Client: The site on my target includes the methionine at the very start of its chain, a flexible, greasy side chain on a loose end. The protein is 1,4-dihydroxy-2-naphthoyl-CoA hydrolase, a menaquinone biosynthesis enzyme from Actinomycetota, and my binder is a nanobody.

Target: MLRTAGTLVERMGIELVEAAPERLVATMPVAGNTQPYGLLHGGASVVLAETLGSVGAALHAGPDRVAVGVDVNATHHRAVREGTVTGTAEPLHLGRTTASYQVVVTDEAGRRVCTARITSQLRDAPPR

Starting nanobody: QVKLEESGGGLVQAGRSLRLSCAASEHDSYFFESGWFRQAPGKERESVAVIDSNGGKTSYADSVKGRFTISRDNAKKTLYLQMNSLKPEDTAVYYCAASFPFFRNPLSWGQGTQVTVSS

Structure prediction before any mutation:
Amino acid sequence: MLRTAGTLVERMGIELVEAAPERLVATMPVAGNTQPYGLLHGGASVVLAETLGSVGAALHAGPDRVAVGVDVNATHHRAVREGTVTGTAEPLHLGRTTASYQVVVTDEAGRRVCTARITSQLRDAPPR
Amino acid sequence: QVKLEESGGGLVQAGRSLRLSCAASEHDSYFFESGWFRQAPGKERESVAVIDSNGGKTSYADSVKGRFTISRDNAKKTLYLQMNSLKPEDTAVYYCAASFPFFRNPLSWGQGTQVTVSS
Repeated sequence: MLRTAGTLVERMGIELVEAAPERLVATMPVAGNTQPYGLLHGGASVVLAETLGSVGAALHAGPDRVAVGVDVNATHHRAVREGTVTGTAEPLHLGRTTASYQVVVTDEAGRRVCTARITSQLRDAPPR
Repeated sequence: QVKLEESGGGLVQAGRSLRLSCAASEHDSYFFESGWFRQAPGKERESVAVIDSNGGKTSYADSVKGRFTISRDNAKKTLYLQMNSLKPEDTAVYYCAASFPFFRNPLSWGQGTQVTVSS
């Protein structure tokens, strides 16, 4: 609603569907996020996963801390040519100083497209 | 998942006031940007007012500026819309919505509450 133009989330058409520390879901169109042969770019799946991991870590950290991404790992299993992919994030670890999420990206048939692990470090927010 | 429920709608004479409320179900609702939207018969849903997570920044549709005030009470997990100087053209179903900051789409919508303003 009150959003900043030019972000990757906006440019890539990422839409948040569910957001809680224990489960996050977002969608992303294949169109506009393809590699030269017309398939969903593997890096686009990574951006979707990083976004979900960051939102989850922020919700866990609370309003007075920030989450900073420190590690991304991803494995690509299947190509997708069209339609919409869905990222689903569930926590691996929600600690005081770190949060880690597994994100699974699926196609419209529910087939696994990408599996990712996102680790964030939690830090106090800077003074304003 | 944030669940939202509107209340306070009804039939009211032009020039009068109504206050809409929207109750949120989740403790972490303080993270979300929130807003009121409305849809009149045969028209597309339109944004009426938006407020950030801590209440410091607001935005209004031109058609309601100076008449409507959005506010929130994070301790009560409640969003409000004070609607003053109501006009027949304000007649619509009013929906509350919540989004995670910096996302274009609302994450959650209420079921809607009808506001009808008679001449």

Consultant: Every structure and binding effect I describe is computed, not measured. Numbering runs sequentially along each chain, with no antibody scheme. Each mutant is compared with the parent, the best design so far.

Client: Is the nanobody mutant N105→V predicted to improve on the parent?

Consultant: No, it is a large step backward. In CDR3, N105 hydrogen-bonds to the backbone of target L16. Valine's side chain cannot do that, which may explain why the mutant finds no reliable binding pose.

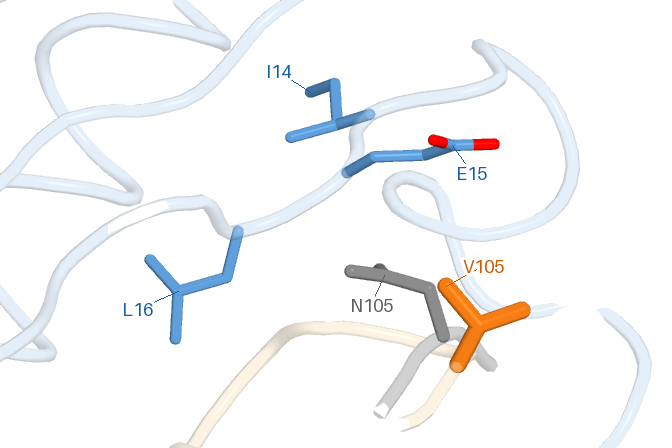
N105→V near target I14, E15 and L16, with the old side chain gray, the new one orange and target residues blue. Here and below, any dashes link polar atoms that lie close in one sampled model; a bond that most other predictions lack is treated as absent in the text.

Client: Should A97→N go into affinity maturation?

Consultant: No, it is predicted to undermine binding. A97, at the base of CDR3, only grazes target M1, and the mutant's placement is uncertain. The contacts offer little explanation, though a larger polar group may fit poorly there.

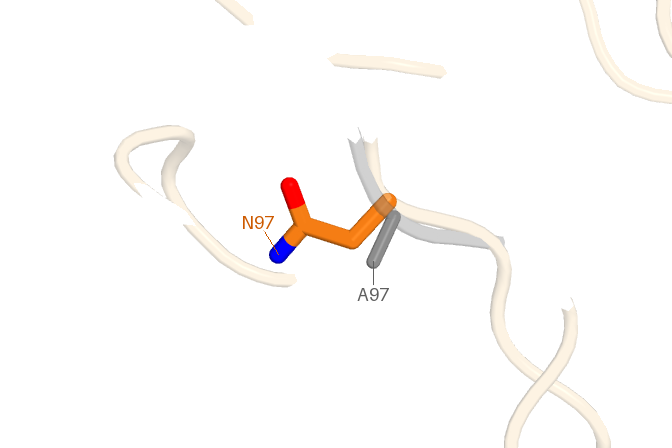
A97→N, with no target residue close enough to draw.

Client: Does G35→A/L107→F reduce affinity?

Consultant: No, predicted affinity holds steady, so the parent stays. In CDR1, alanine rests against target M1, which glycine hardly reaches. In CDR3, phenylalanine keeps leucine's contacts with target L16 and A19 but loses V17 and E18. Binder N105 also moves its hydrogen bond from target L16 to E15. Gains and losses may cancel.

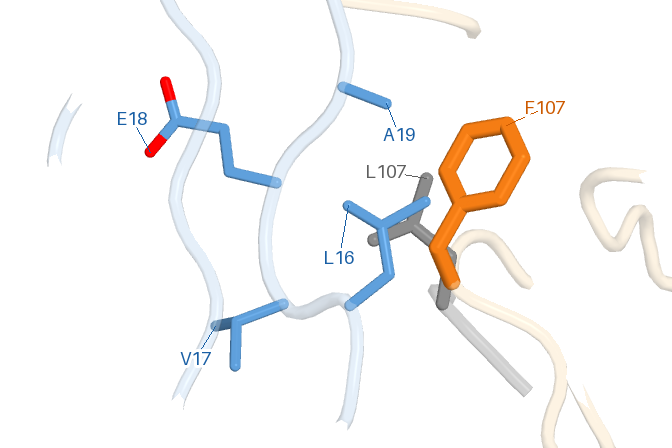
L107→F beside target L16, V17, E18 and A19.

Client: Say whether G35→L/L107→F hurts or helps.

Consultant: It hurts predicted binding, and no convincing pose emerges. This mutant differs from the previous one only at 35, which points to leucine. The space near target M1 probably accepts a methyl group but not a bulky branch.

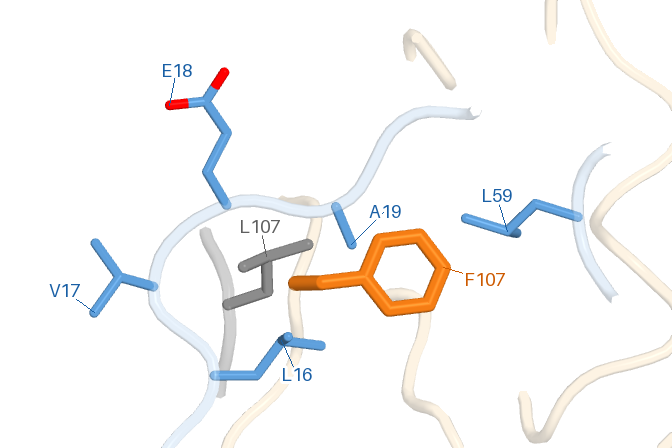
L107→F with target L16 through A19, and L59.

Client: Briefly: V50→L and binding?

Consultant: Little predicted effect, so valine stays. Both side chains at this CDR2 position lie against target M1 and L2, and the extra carbon reaches no new partner.

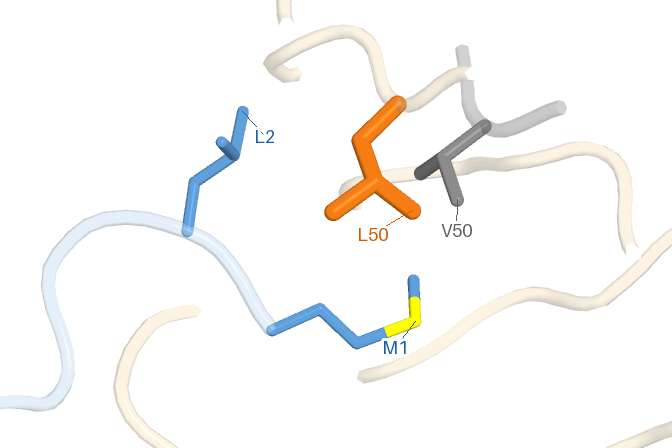
V50→L next to target M1 and L2.

Client: Judge F100→Y: does binding drop?

Consultant: Yes, predicted binding drops, and the pose becomes uncertain. F100 in CDR3 sits against target L16, V55 and L59, all hydrophobic. Tyrosine's hydroxyl would probably shed water there without finding a hydrogen-bond partner.

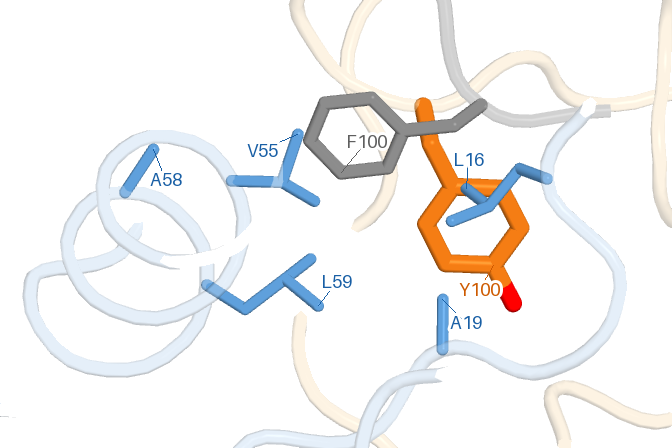
F100→Y among target L16, A19, V55, A58 and L59.

Client: Would R104→S be an improvement on the parent?

Consultant: No, it is a predicted step backward, with no dependable pose. R104 in CDR3 forms a salt bridge with target E10 and lies against target R3, despite their like charges. Serine may be too short to offer anything in place of those contacts.

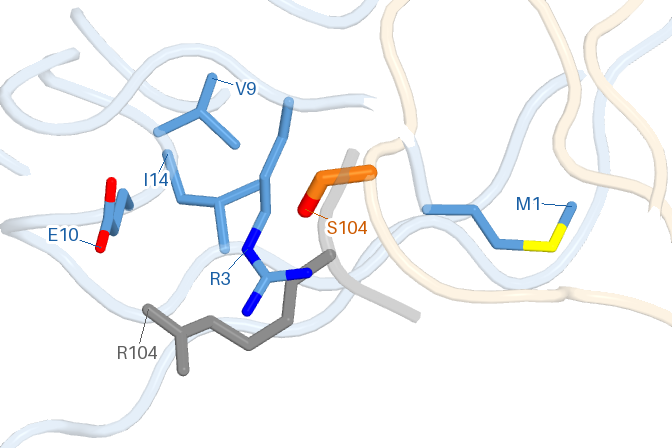
R104→S near target M1, R3, V9 and E10.

Client: Should F102→G go into the next round?

Consultant: Yes, it boosts predicted binding and becomes the parent. The CDR3 phenylalanine only brushes target L2, R3 and T4, and glycine's contacts are similarly faint. Elsewhere, binder D52 gains a salt bridge with target R3, and binder K57 meets target L2. Removing an underused ring may let the target's first residues settle against CDR2.

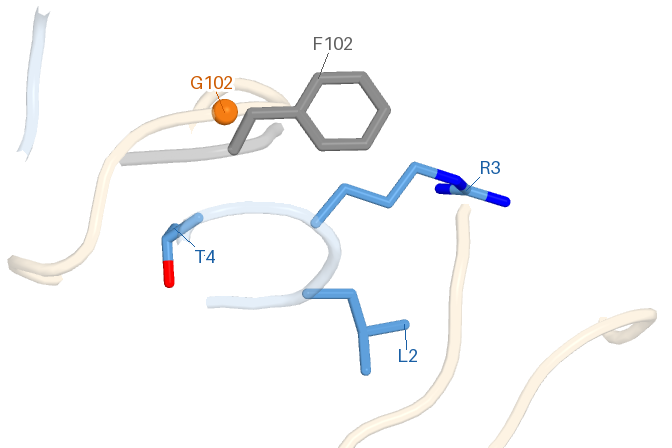
F102→G beside target L2, R3 and T4.

Client: Does Y30→E/R104→Q lower affinity?

Consultant: No, predicted affinity rises, and both edits carry forward. In CDR1, glutamate retains little of tyrosine's contact with target P63. Glutamine gives up the salt bridge to target E10, but hydrogen-bonds to the backbone of target L2 and lies against R3. Binder S99 gains a bond to target M1's backbone. Target R3 loses both its salt bridge with binder D52 and its unfavorable closeness to binder K57. Backbone bonds may outweigh the lost charge pairs, but neither edit can be credited alone.

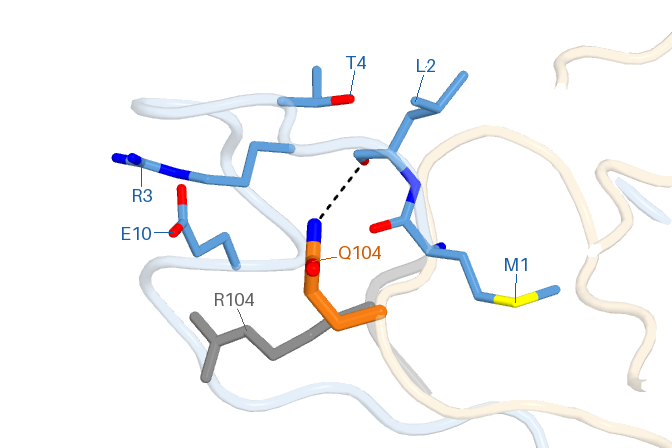
R104→Q with target M1, L2, R3, T4 and E10.

Client: Does F31→L/F103→W help or hurt?

Consultant: It hurts badly in the prediction, leaving no credible pose. F31 in CDR1 covers target A58, L59, G62 and P63. F103 in CDR3 nestles among target V9, L16, T51 and V55 while its backbone bonds to M1's. Tryptophan may overfill that pocket, or leucine may fit its patch poorly; the pair does not tell us which.

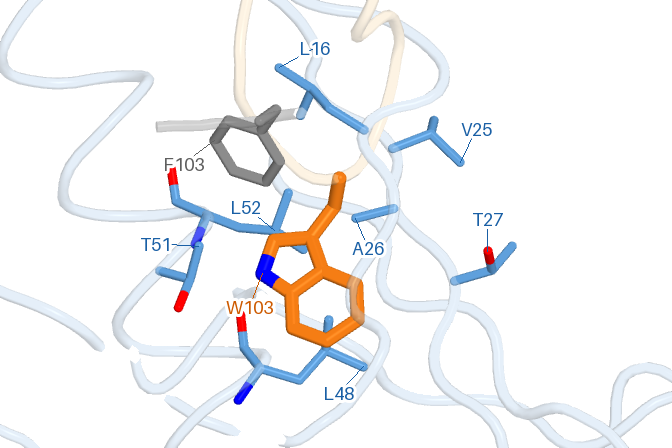
F103→W near target L16, L48, T51 and L52.

Client: In brief, what does S99→K do to binding?

Consultant: It impairs predicted binding. Serine in CDR3 touches target M1 and bonds to its backbone, whereas lysine bonds to target L2's backbone. Binder E33 and F103 also lose their hydrogen bonds to M1, so the long side chain seems to unsettle a whole network.

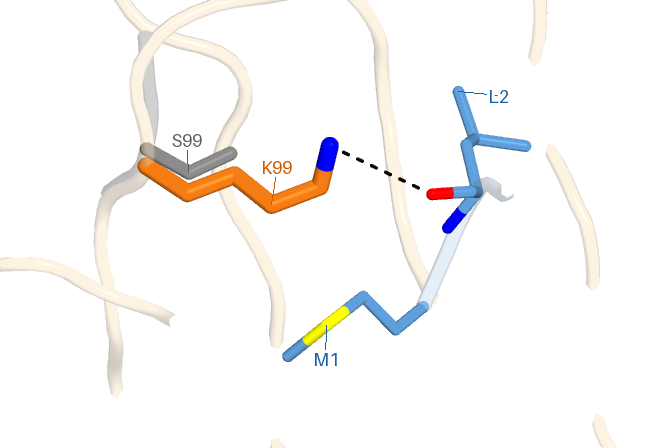
S99→K beside target M1 and L2.

Client: Your verdict on F31→M: does binding fall?

Consultant: No, predicted binding climbs, making this the parent. Methionine touches the same target residues as phenylalanine, A58, L59, G62 and P63, and binder E30 now rests against P63 too. A flexible, unbranched side chain may follow this helix end more closely than a rigid ring.

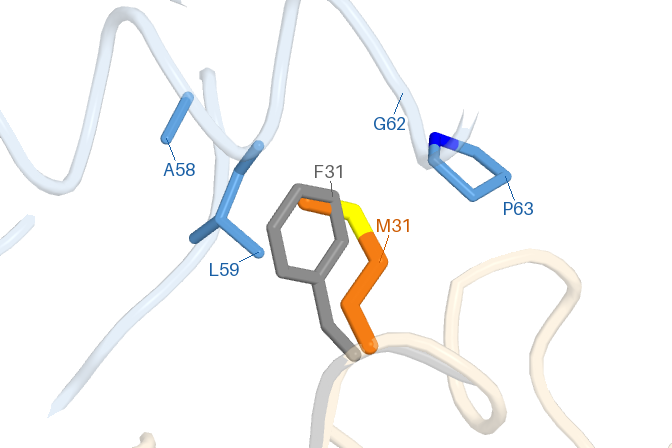
F31→M against target A58, L59, G62 and P63.

Client: Is D28→F/S59→R expected to improve on the parent?

Consultant: Yes, it is a predicted improvement, and both edits are kept. In CDR1, aspartate scarcely reaches target L59, while phenylalanine contacts A20, P21 and L59, a nonpolar patch suited to a ring. In CDR2, serine only skims target L2, while arginine reaches M1's backbone with a hydrogen bond. Binder F32 also gains target A19, although binder N105 loses its E15 contact and L16 bond, and binder L107 loses E18. Either edit, or both, could drive the gain.

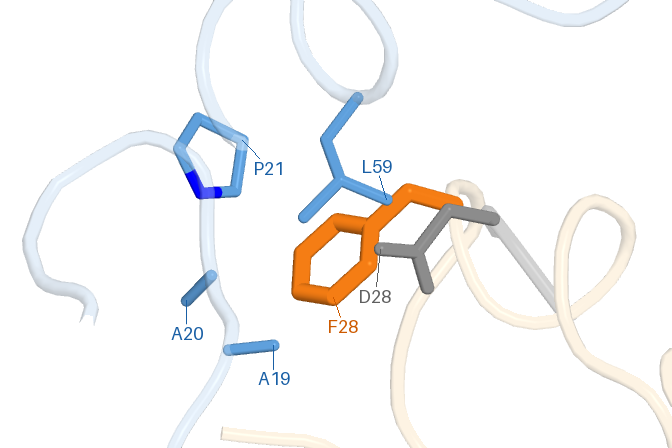
D28→F with target A19, A20, P21 and L59.

Client: Should G102→L/P106→M go forward?

Consultant: No, it severely undermines predicted binding, and no trustworthy pose remains. Binder G102 lies just within reach of target V9, and binder P106 rests on target M1. Leucine restores bulk where removing it helped, and methionine removes proline's backbone constraint. Either could distort CDR3.

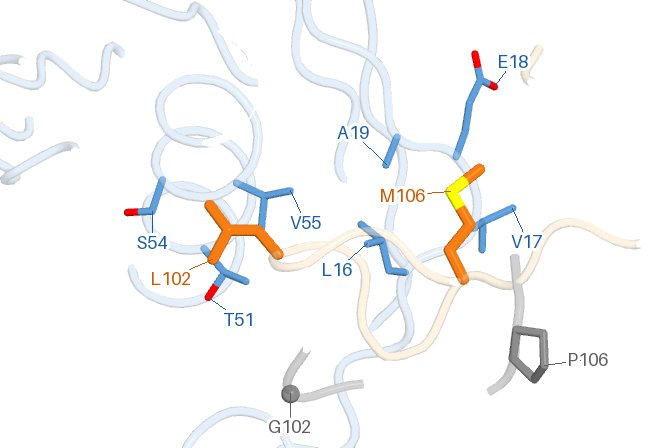
G102→L/P106→M near target L16 through A19, T51 and V55.

Client: Does A98→G weaken affinity?

Consultant: Yes, predicted affinity decreases. Both residues make only a glancing contact with target M1, so the effect looks indirect. Binder S99 loses its bond to M1, binder F32 leaves target A19, and binder F100 trades target L16 for A58, though binder L107 regains E18. Glycine may loosen the base of CDR3.

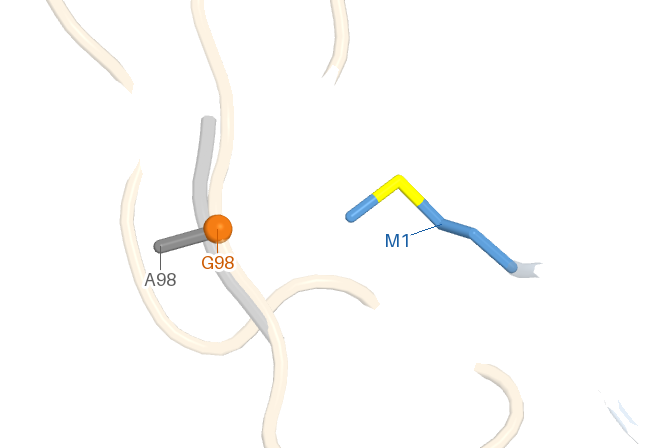
A98→G near target M1.

Client: Which design comes out best overall?

Consultant: The one carrying D28→F/Y30→E/F31→M/S59→R/F102→G/R104→Q. Its predicted binding is far better than the start's, and its interface is modelled with confidence.

Final nanobody: QVKLEESGGGLVQAGRSLRLSCAASEHFSEMFESGWFRQAPGKERESVAVIDSNGGKTRYADSVKGRFTISRDNAKKTLYLQMNSLKPEDTAVYYCAASFPGFQNPLSWGQGTQVTVSS

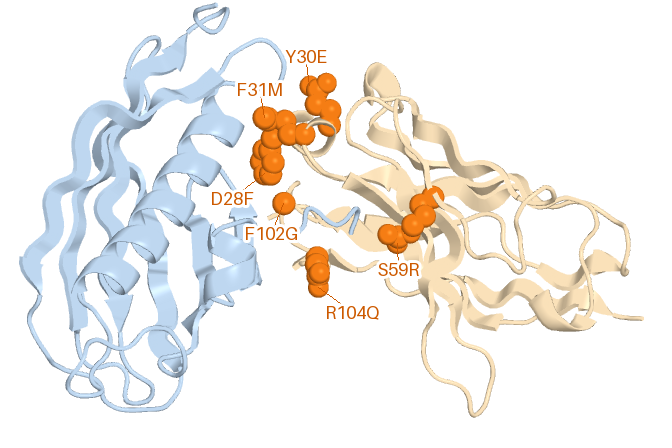
The final complex, with the target pale blue, the binder pale orange and side chains that differ from the start as orange spheres.

Client: So what does this target want from a binder?

Consultant: The predictions favor enclosing target M1. Binder F37, V50, S99 and P106 surround it, while the side chains of E33, R59 and S99 and the backbones of F103 and Q104 hydrogen-bond to its backbone. Keep 35 and 99 small.

They also favor hydrophobic cover for the neighboring helices and strand: phenylalanine at binder 100 and 103 over target L16 and V55, methionine at 31 against target L59 through P63, and, on evidence from a paired edit, a ring at 28 by target P21. Polar amides suit 104 and 105, and the salt bridge to target E10 appears dispensable.

In CDR3, the models favor glycine at 102 and alanine at 97 and 98. Avoid a hydroxyl on the ring at 100, serine at 104 and valine at 105. Treat tryptophan at 103 and the loss of P106 with caution, since each appears only within a much poorer double mutant.